# Side-chain replacements in a minibinder for bacterial glutaredoxin

The target is a bacterial glutaredoxin.

Target sequence: MAQITVYALSTCPYCKKAKTLLKELGADFEAIDVDLLPKEEQNKILEIVKKLADSCNPKVNPGFPTIVKGKTIIVGFNETKIKGLV

Starting binder sequence: SSSGNLNADTLAILRYLREQYRIIRKKDDDPGKIKEPKDAIDAAEENPDKIPEAYYLVVKYSS

Predicted starting complex, target first:
């Protein structure tokens, strides 16, 4: 079963709302606060988030939060879509 | 003006993004690098659906 990963920023209210909603739903997820990482790791994650956004159909612009489960990618806070992951 | 008691989270986010833009501008005076995050923040003020993009760009251009 695919793990839920939340690419987030520690200072982003929408990222906090996404984490809170996943916790309320009882989801098992890993959150990565990109802004707390060393710059080299931040750059790697920015590339990952860009590739995830590009892989969408239709393609979307990269953004935070980015929530991933398997092939499903959600950019931004969307309660209905996030609920759909669980 | 149009804020009233609508969407306090959105107003806090926009204030944060403008603070991050101010930091970026102080660090780098290259007009091309400054324009991209500024345009994204301006767009996010008009359309909150653009906020995730603005976050990405302020991270990309900050150090």

All structures and effects on binding described here are computed, not measured.

## The binder's first and third helices

What does I13->F + Y16->T + S62->E do to the starting binder? Predicted affinity falls sharply. Originally, binder I13 rests against target P13 and Y14, binder Y16 hydrogen-bonds to target T11, and binder S62 has no steady partner. The candidate cannot be placed reliably on the target, and no single replacement can be blamed.

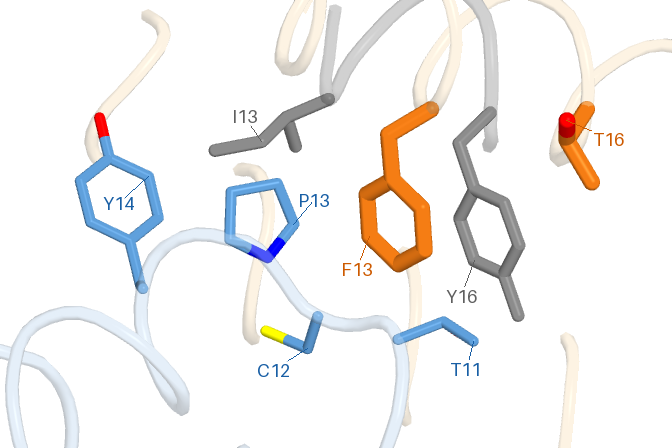
I13->F + Y16->T near target T11, P13 and Y14, with old side chains gray, new ones orange and target residues blue. Each close-up shows one of several predicted models, with close polar atoms joined by dashes; the text follows the consensus of the predictions, so the two can differ.

How does P52->V fare in the third helix? It is predicted to be severely damaging. Binder P52 sits against target G63 and G76 and shares a backbone hydrogen bond with target F64. Valine yields no dependable complex, perhaps because this close approach needs proline's compact ring.

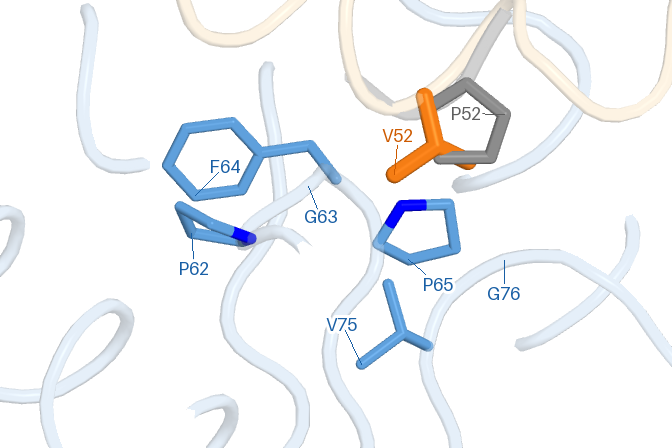
P52->V, overlaid on the earlier pose, near target G63, F64 and G76.

What follows from K60->H, farther along that helix? The candidate is predicted to bind far more weakly. Binder K60 only grazes target L46, yet with histidine the binder's placement becomes uncertain. So light a contact does not explain the loss.

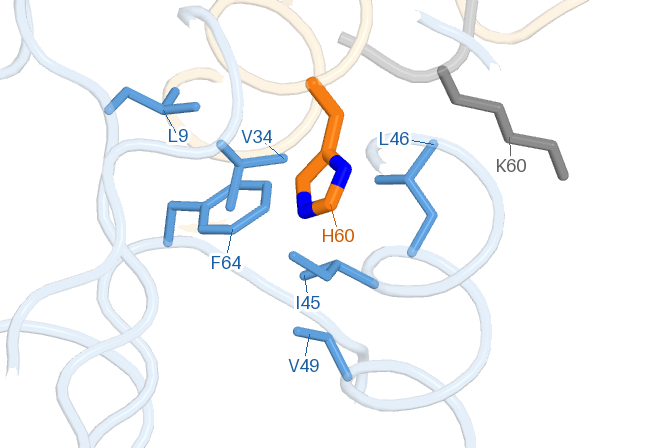
K60->H, overlaid on the earlier pose, near target I45, L46 and V49.

What happens with Y56->I? Predicted affinity drops steeply, so the start remains the best design so far. Binder Y56 lies among target L46, V49, P62, G63 and F64 and hydrogen-bonds to the L46 backbone. Isoleucine, which gives no reliable arrangement, lacks the hydroxyl and is probably too short to span this pocket.

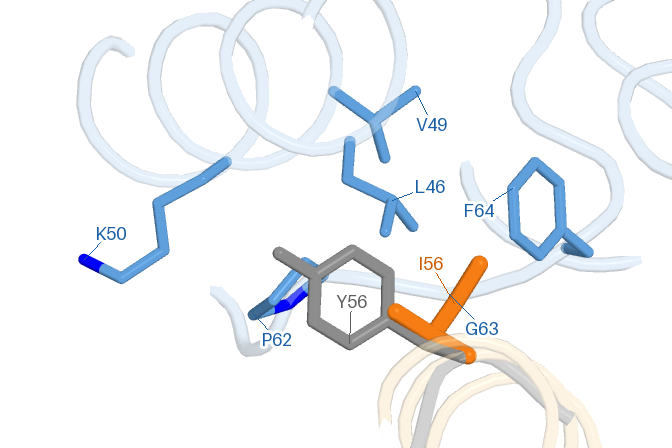
Y56->I, overlaid on the earlier pose, among target L46, V49, P62 and F64.

## Beside the target's N61 and P62

How does E53->F affect binding? The candidate is predicted to bind more tightly and becomes the best design so far. Binder E53 touches and hydrogen-bonds to target N61, whereas phenylalanine lies against both N61 and P62. Ring contact with this loop apparently outweighs losing that bond and the one from binder Y56 to target L46.

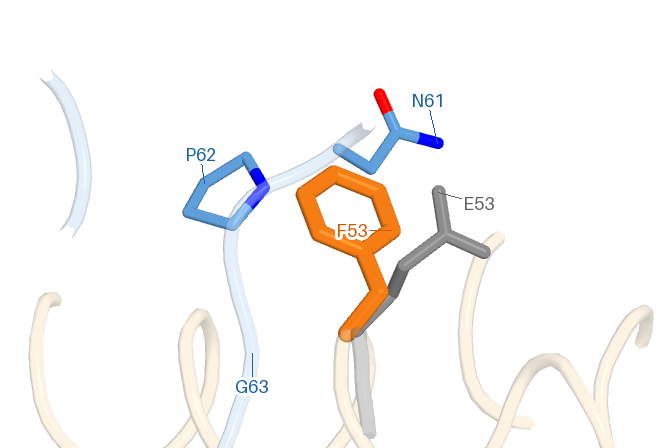
E53->F beside target N61, P62 and G63.

With F53 in place, what does P52->Y + F53->S + K60->T do? Predicted affinity falls a long way, and no trustworthy complex emerges. The binder gives up its proline beside target G63 and G76, its ring against N61 and P62, and its lysine near L46. Their shares of the loss cannot be separated.

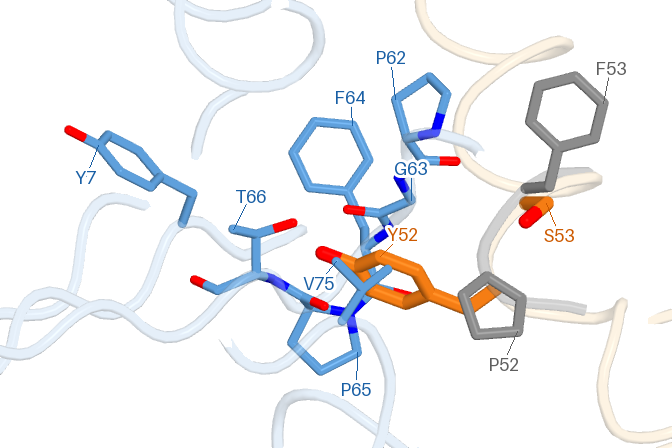
P52->Y + F53->S, overlaid on the earlier pose, near target P62, G63 and F64.

What about F53->R alone? It is predicted to be highly damaging. Phenylalanine's contacts with target N61 and P62 give way to an uncertain placement. A flexible, charged chain may be a poor substitute for a flat ring against this loop.

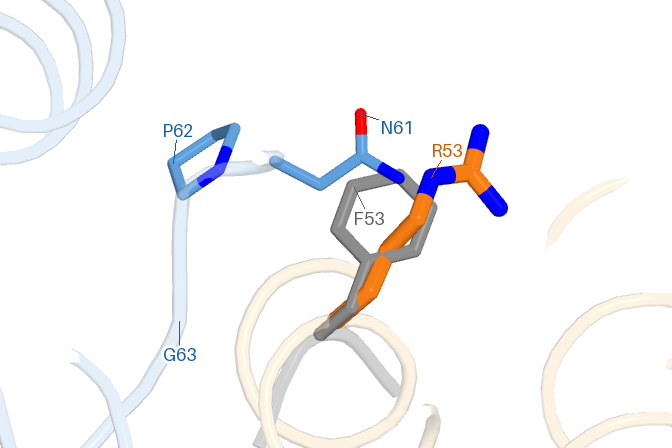
F53->R beside target N61, P62 and G63.

How does F53->Y compare? It is predicted to be tolerated, with about the same affinity, and binder F53 stays. Tyrosine meets target N61 and P62 as phenylalanine does, suggesting that the ring matters and the hydroxyl adds little.

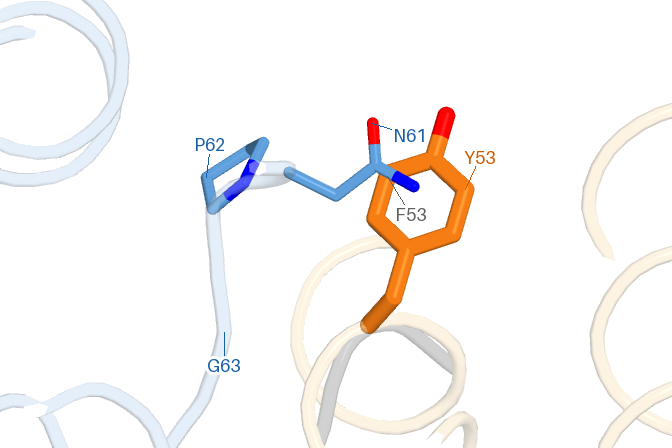
F53->Y beside target N61, P62 and G63.

## The target's Y14 patch and P62 loop

What does I13->S do in the first helix? Predicted affinity rises, and the replacement is kept. Serine only brushes target P13 and Y14, where isoleucine sat, and binder I51 loses contact with Y14. However, binder D9 now meets both target residues, and binder T10 hydrogen-bonds to Y14. A smaller side chain may let these neighbors settle closer.

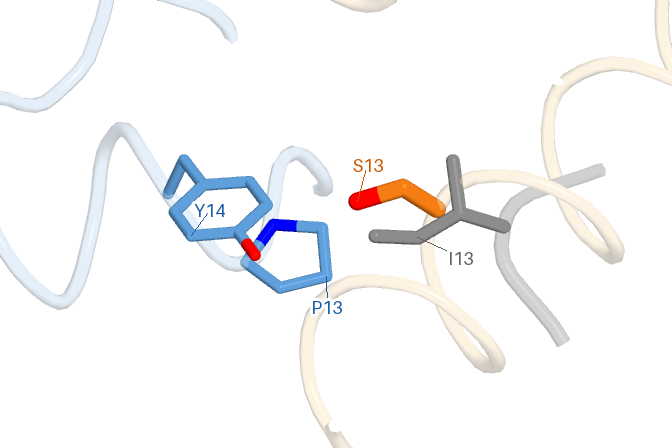
I13->S beside target P13 and Y14.

How does D9->W + T10->F + P52->H fare? The candidate is predicted to bind much more weakly. Rings replace the binder's salt bridge to target K17, its hydrogen bond to Y14 and its proline beside G63, leaving no credible placement. This fits the other losses of binder P52, though no replacement is isolated.

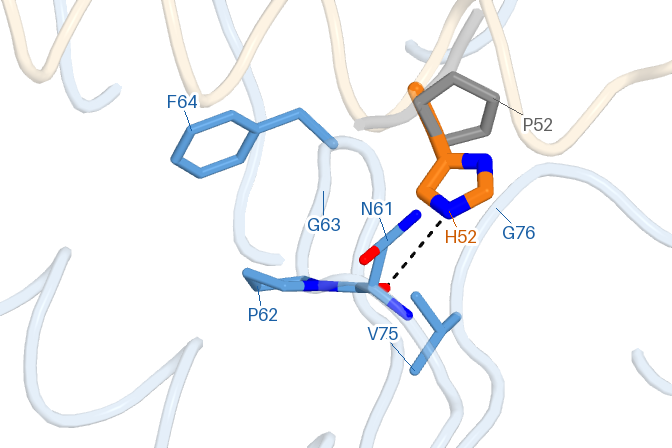
P52->H near target G63, F64 and G76.

What comes of F53->H? Predicted affinity is essentially unchanged, so phenylalanine stays. Histidine keeps the contacts with target N61 and P62 and adds a hydrogen bond to the P62 backbone, without evident net benefit.

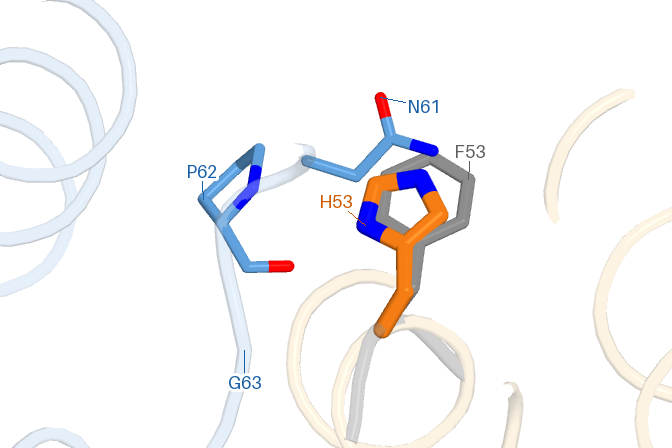
F53->H beside target N61, P62 and G63.

And N7->S, in a binder loop? It is predicted to be neutral and is not carried forward. Asparagine only skims target Y14, while serine hydrogen-bonds to it. The bond may merely repay the cost of displacing water.

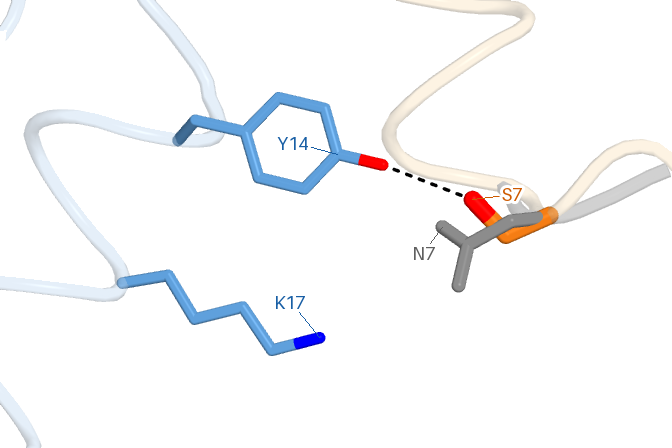
N7->S near target Y14 and K17.

What does D9->L + T10->D + F53->H do? The combination is predicted to be advantageous and becomes the best design so far. Binder L9 lies against target Y14 and K17, giving up aspartate's salt bridge to K17 and its contact with P13. Binder D10 preserves the hydrogen bond to target Y14, and binder H53 bonds to the target's P62 backbone. Histidine alone changed little, which hints at a role for the first helix, but neither replacement there is tested separately.

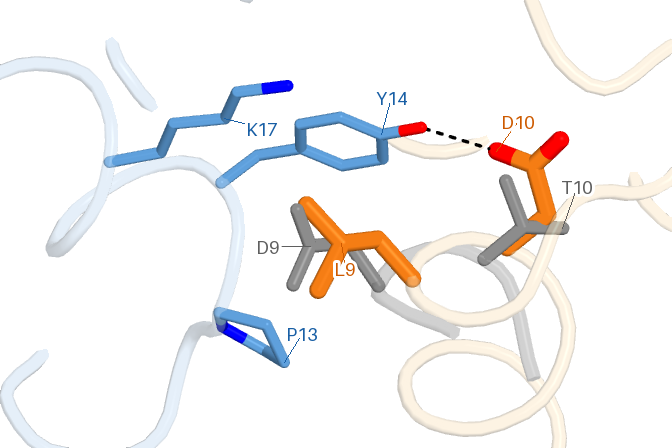
D9->L + T10->D near target P13, Y14 and K17.

## The binder's second helix and the interface edges

What is the effect of P37->L in the second helix? The candidate is predicted to bind more tightly and is carried forward. Neither residue holds a steady target contact, so the effect is presumably indirect. Binder D10 and K60 settle against target Y14 and L46 respectively, and binder S62 gains a backbone hydrogen bond to target K39. Meanwhile, binder Y55 loses contact with target F64, and binder S63 with target K39.

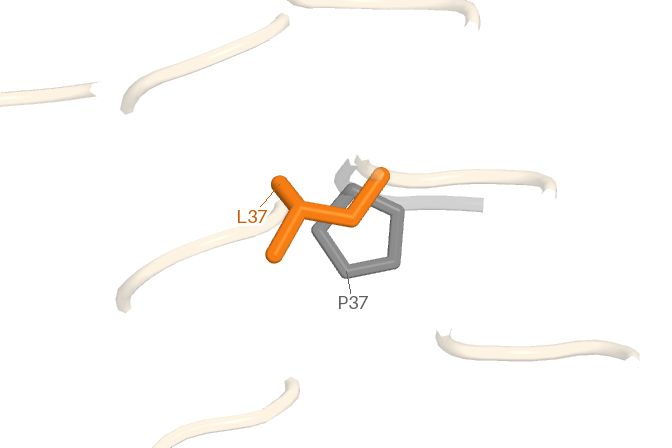
P37->L, with no target residue close enough to draw.

How does D10->I fare? Predicted affinity falls sharply. Binder D10 touches and hydrogen-bonds to target Y14, whereas isoleucine hardly reaches it. Binder N7 also loses its hydrogen bond to that tyrosine, although binder I51 regains contact. Position 10 appears to need a polar partner for target Y14, as threonine and aspartate both provide.

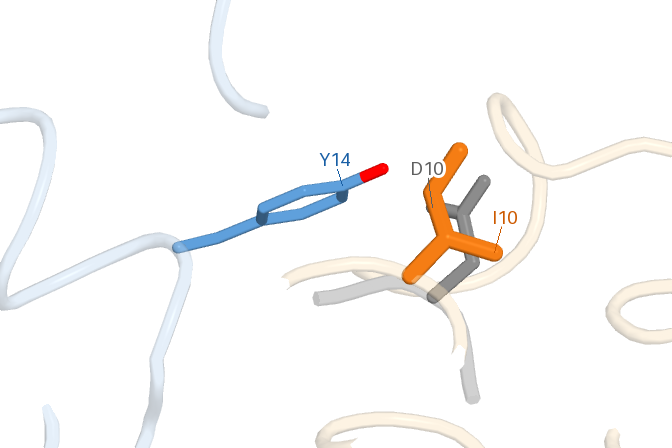
D10->I beside target Y14.

What happens with V59->F in the third helix? Predicted affinity stays about level, and valine is retained. Both side chains contact target L9, L46 and F64, and phenylalanine also reaches V34, D35 and Q42. Binder S63 regains contact with target K39, but hydrogen bonds from binder V59 and S62 to K39 and from binder Y56 to target L46 disappear. The gains and losses plausibly cancel.

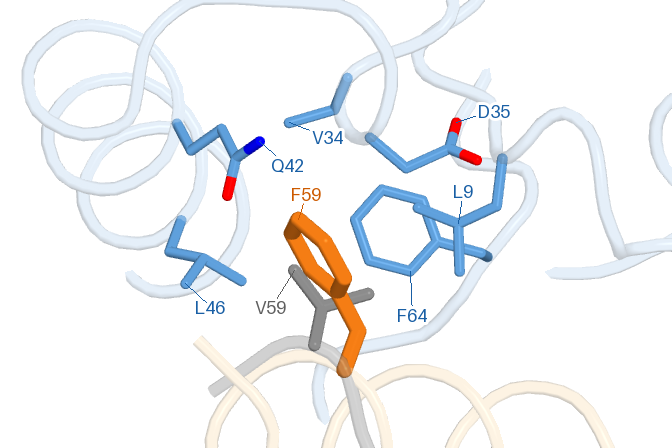
V59->F among target L9, V34, D35, Q42, L46 and F64.

What does Y16->H change? It is predicted to be tolerated without gain, so tyrosine stays. Histidine likewise touches and hydrogen-bonds to target T11, suggesting that either polar ring serves, although binder D10 no longer rests closely against target Y14.

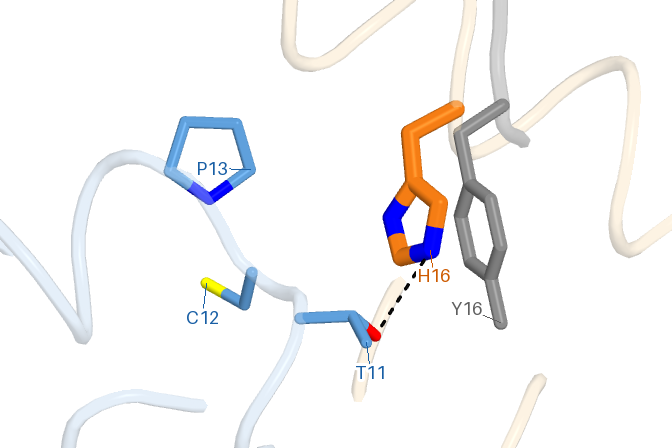
Y16->H near target T11, C12 and P13.

## The whole interface

The best design overall carries D9->L + T10->D + I13->S + P37->L + E53->H and is predicted to bind far more tightly than the start.

Final binder sequence: SSSGNLNALDLASLRYLREQYRIIRKKDDDPGKIKELKDAIDAAEENPDKIPHAYYLVVKYSS

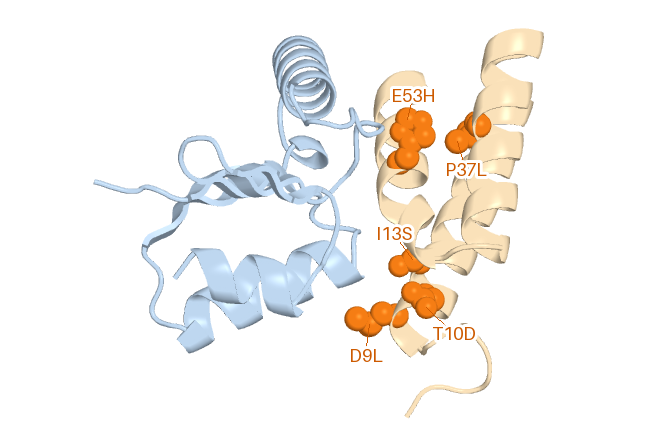
The final complex, with the target pale blue, the binder pale orange and side chains that differ from the start as orange spheres.

In the binder's third helix, the predictions favor proline at 52 against target G63 and G76, an aromatic ring at 53 against target N61 and P62, and tyrosine at 56 between target L46 and F64. Binder Y55 and V59 add nonpolar contact around target L9, with room for phenylalanine at 59.

In the first helix, they favor a small residue at 13, a hydrogen-bonding partner for target Y14 at 10, and a polar ring at 16 for target T11. Leucine at binder position 9 has support only in combination, while leucine at 37 seems to help from outside the interface.

The predictions argue against replacing binder P52, and against isoleucine at 10 or 56, arginine at 53 and histidine at 60.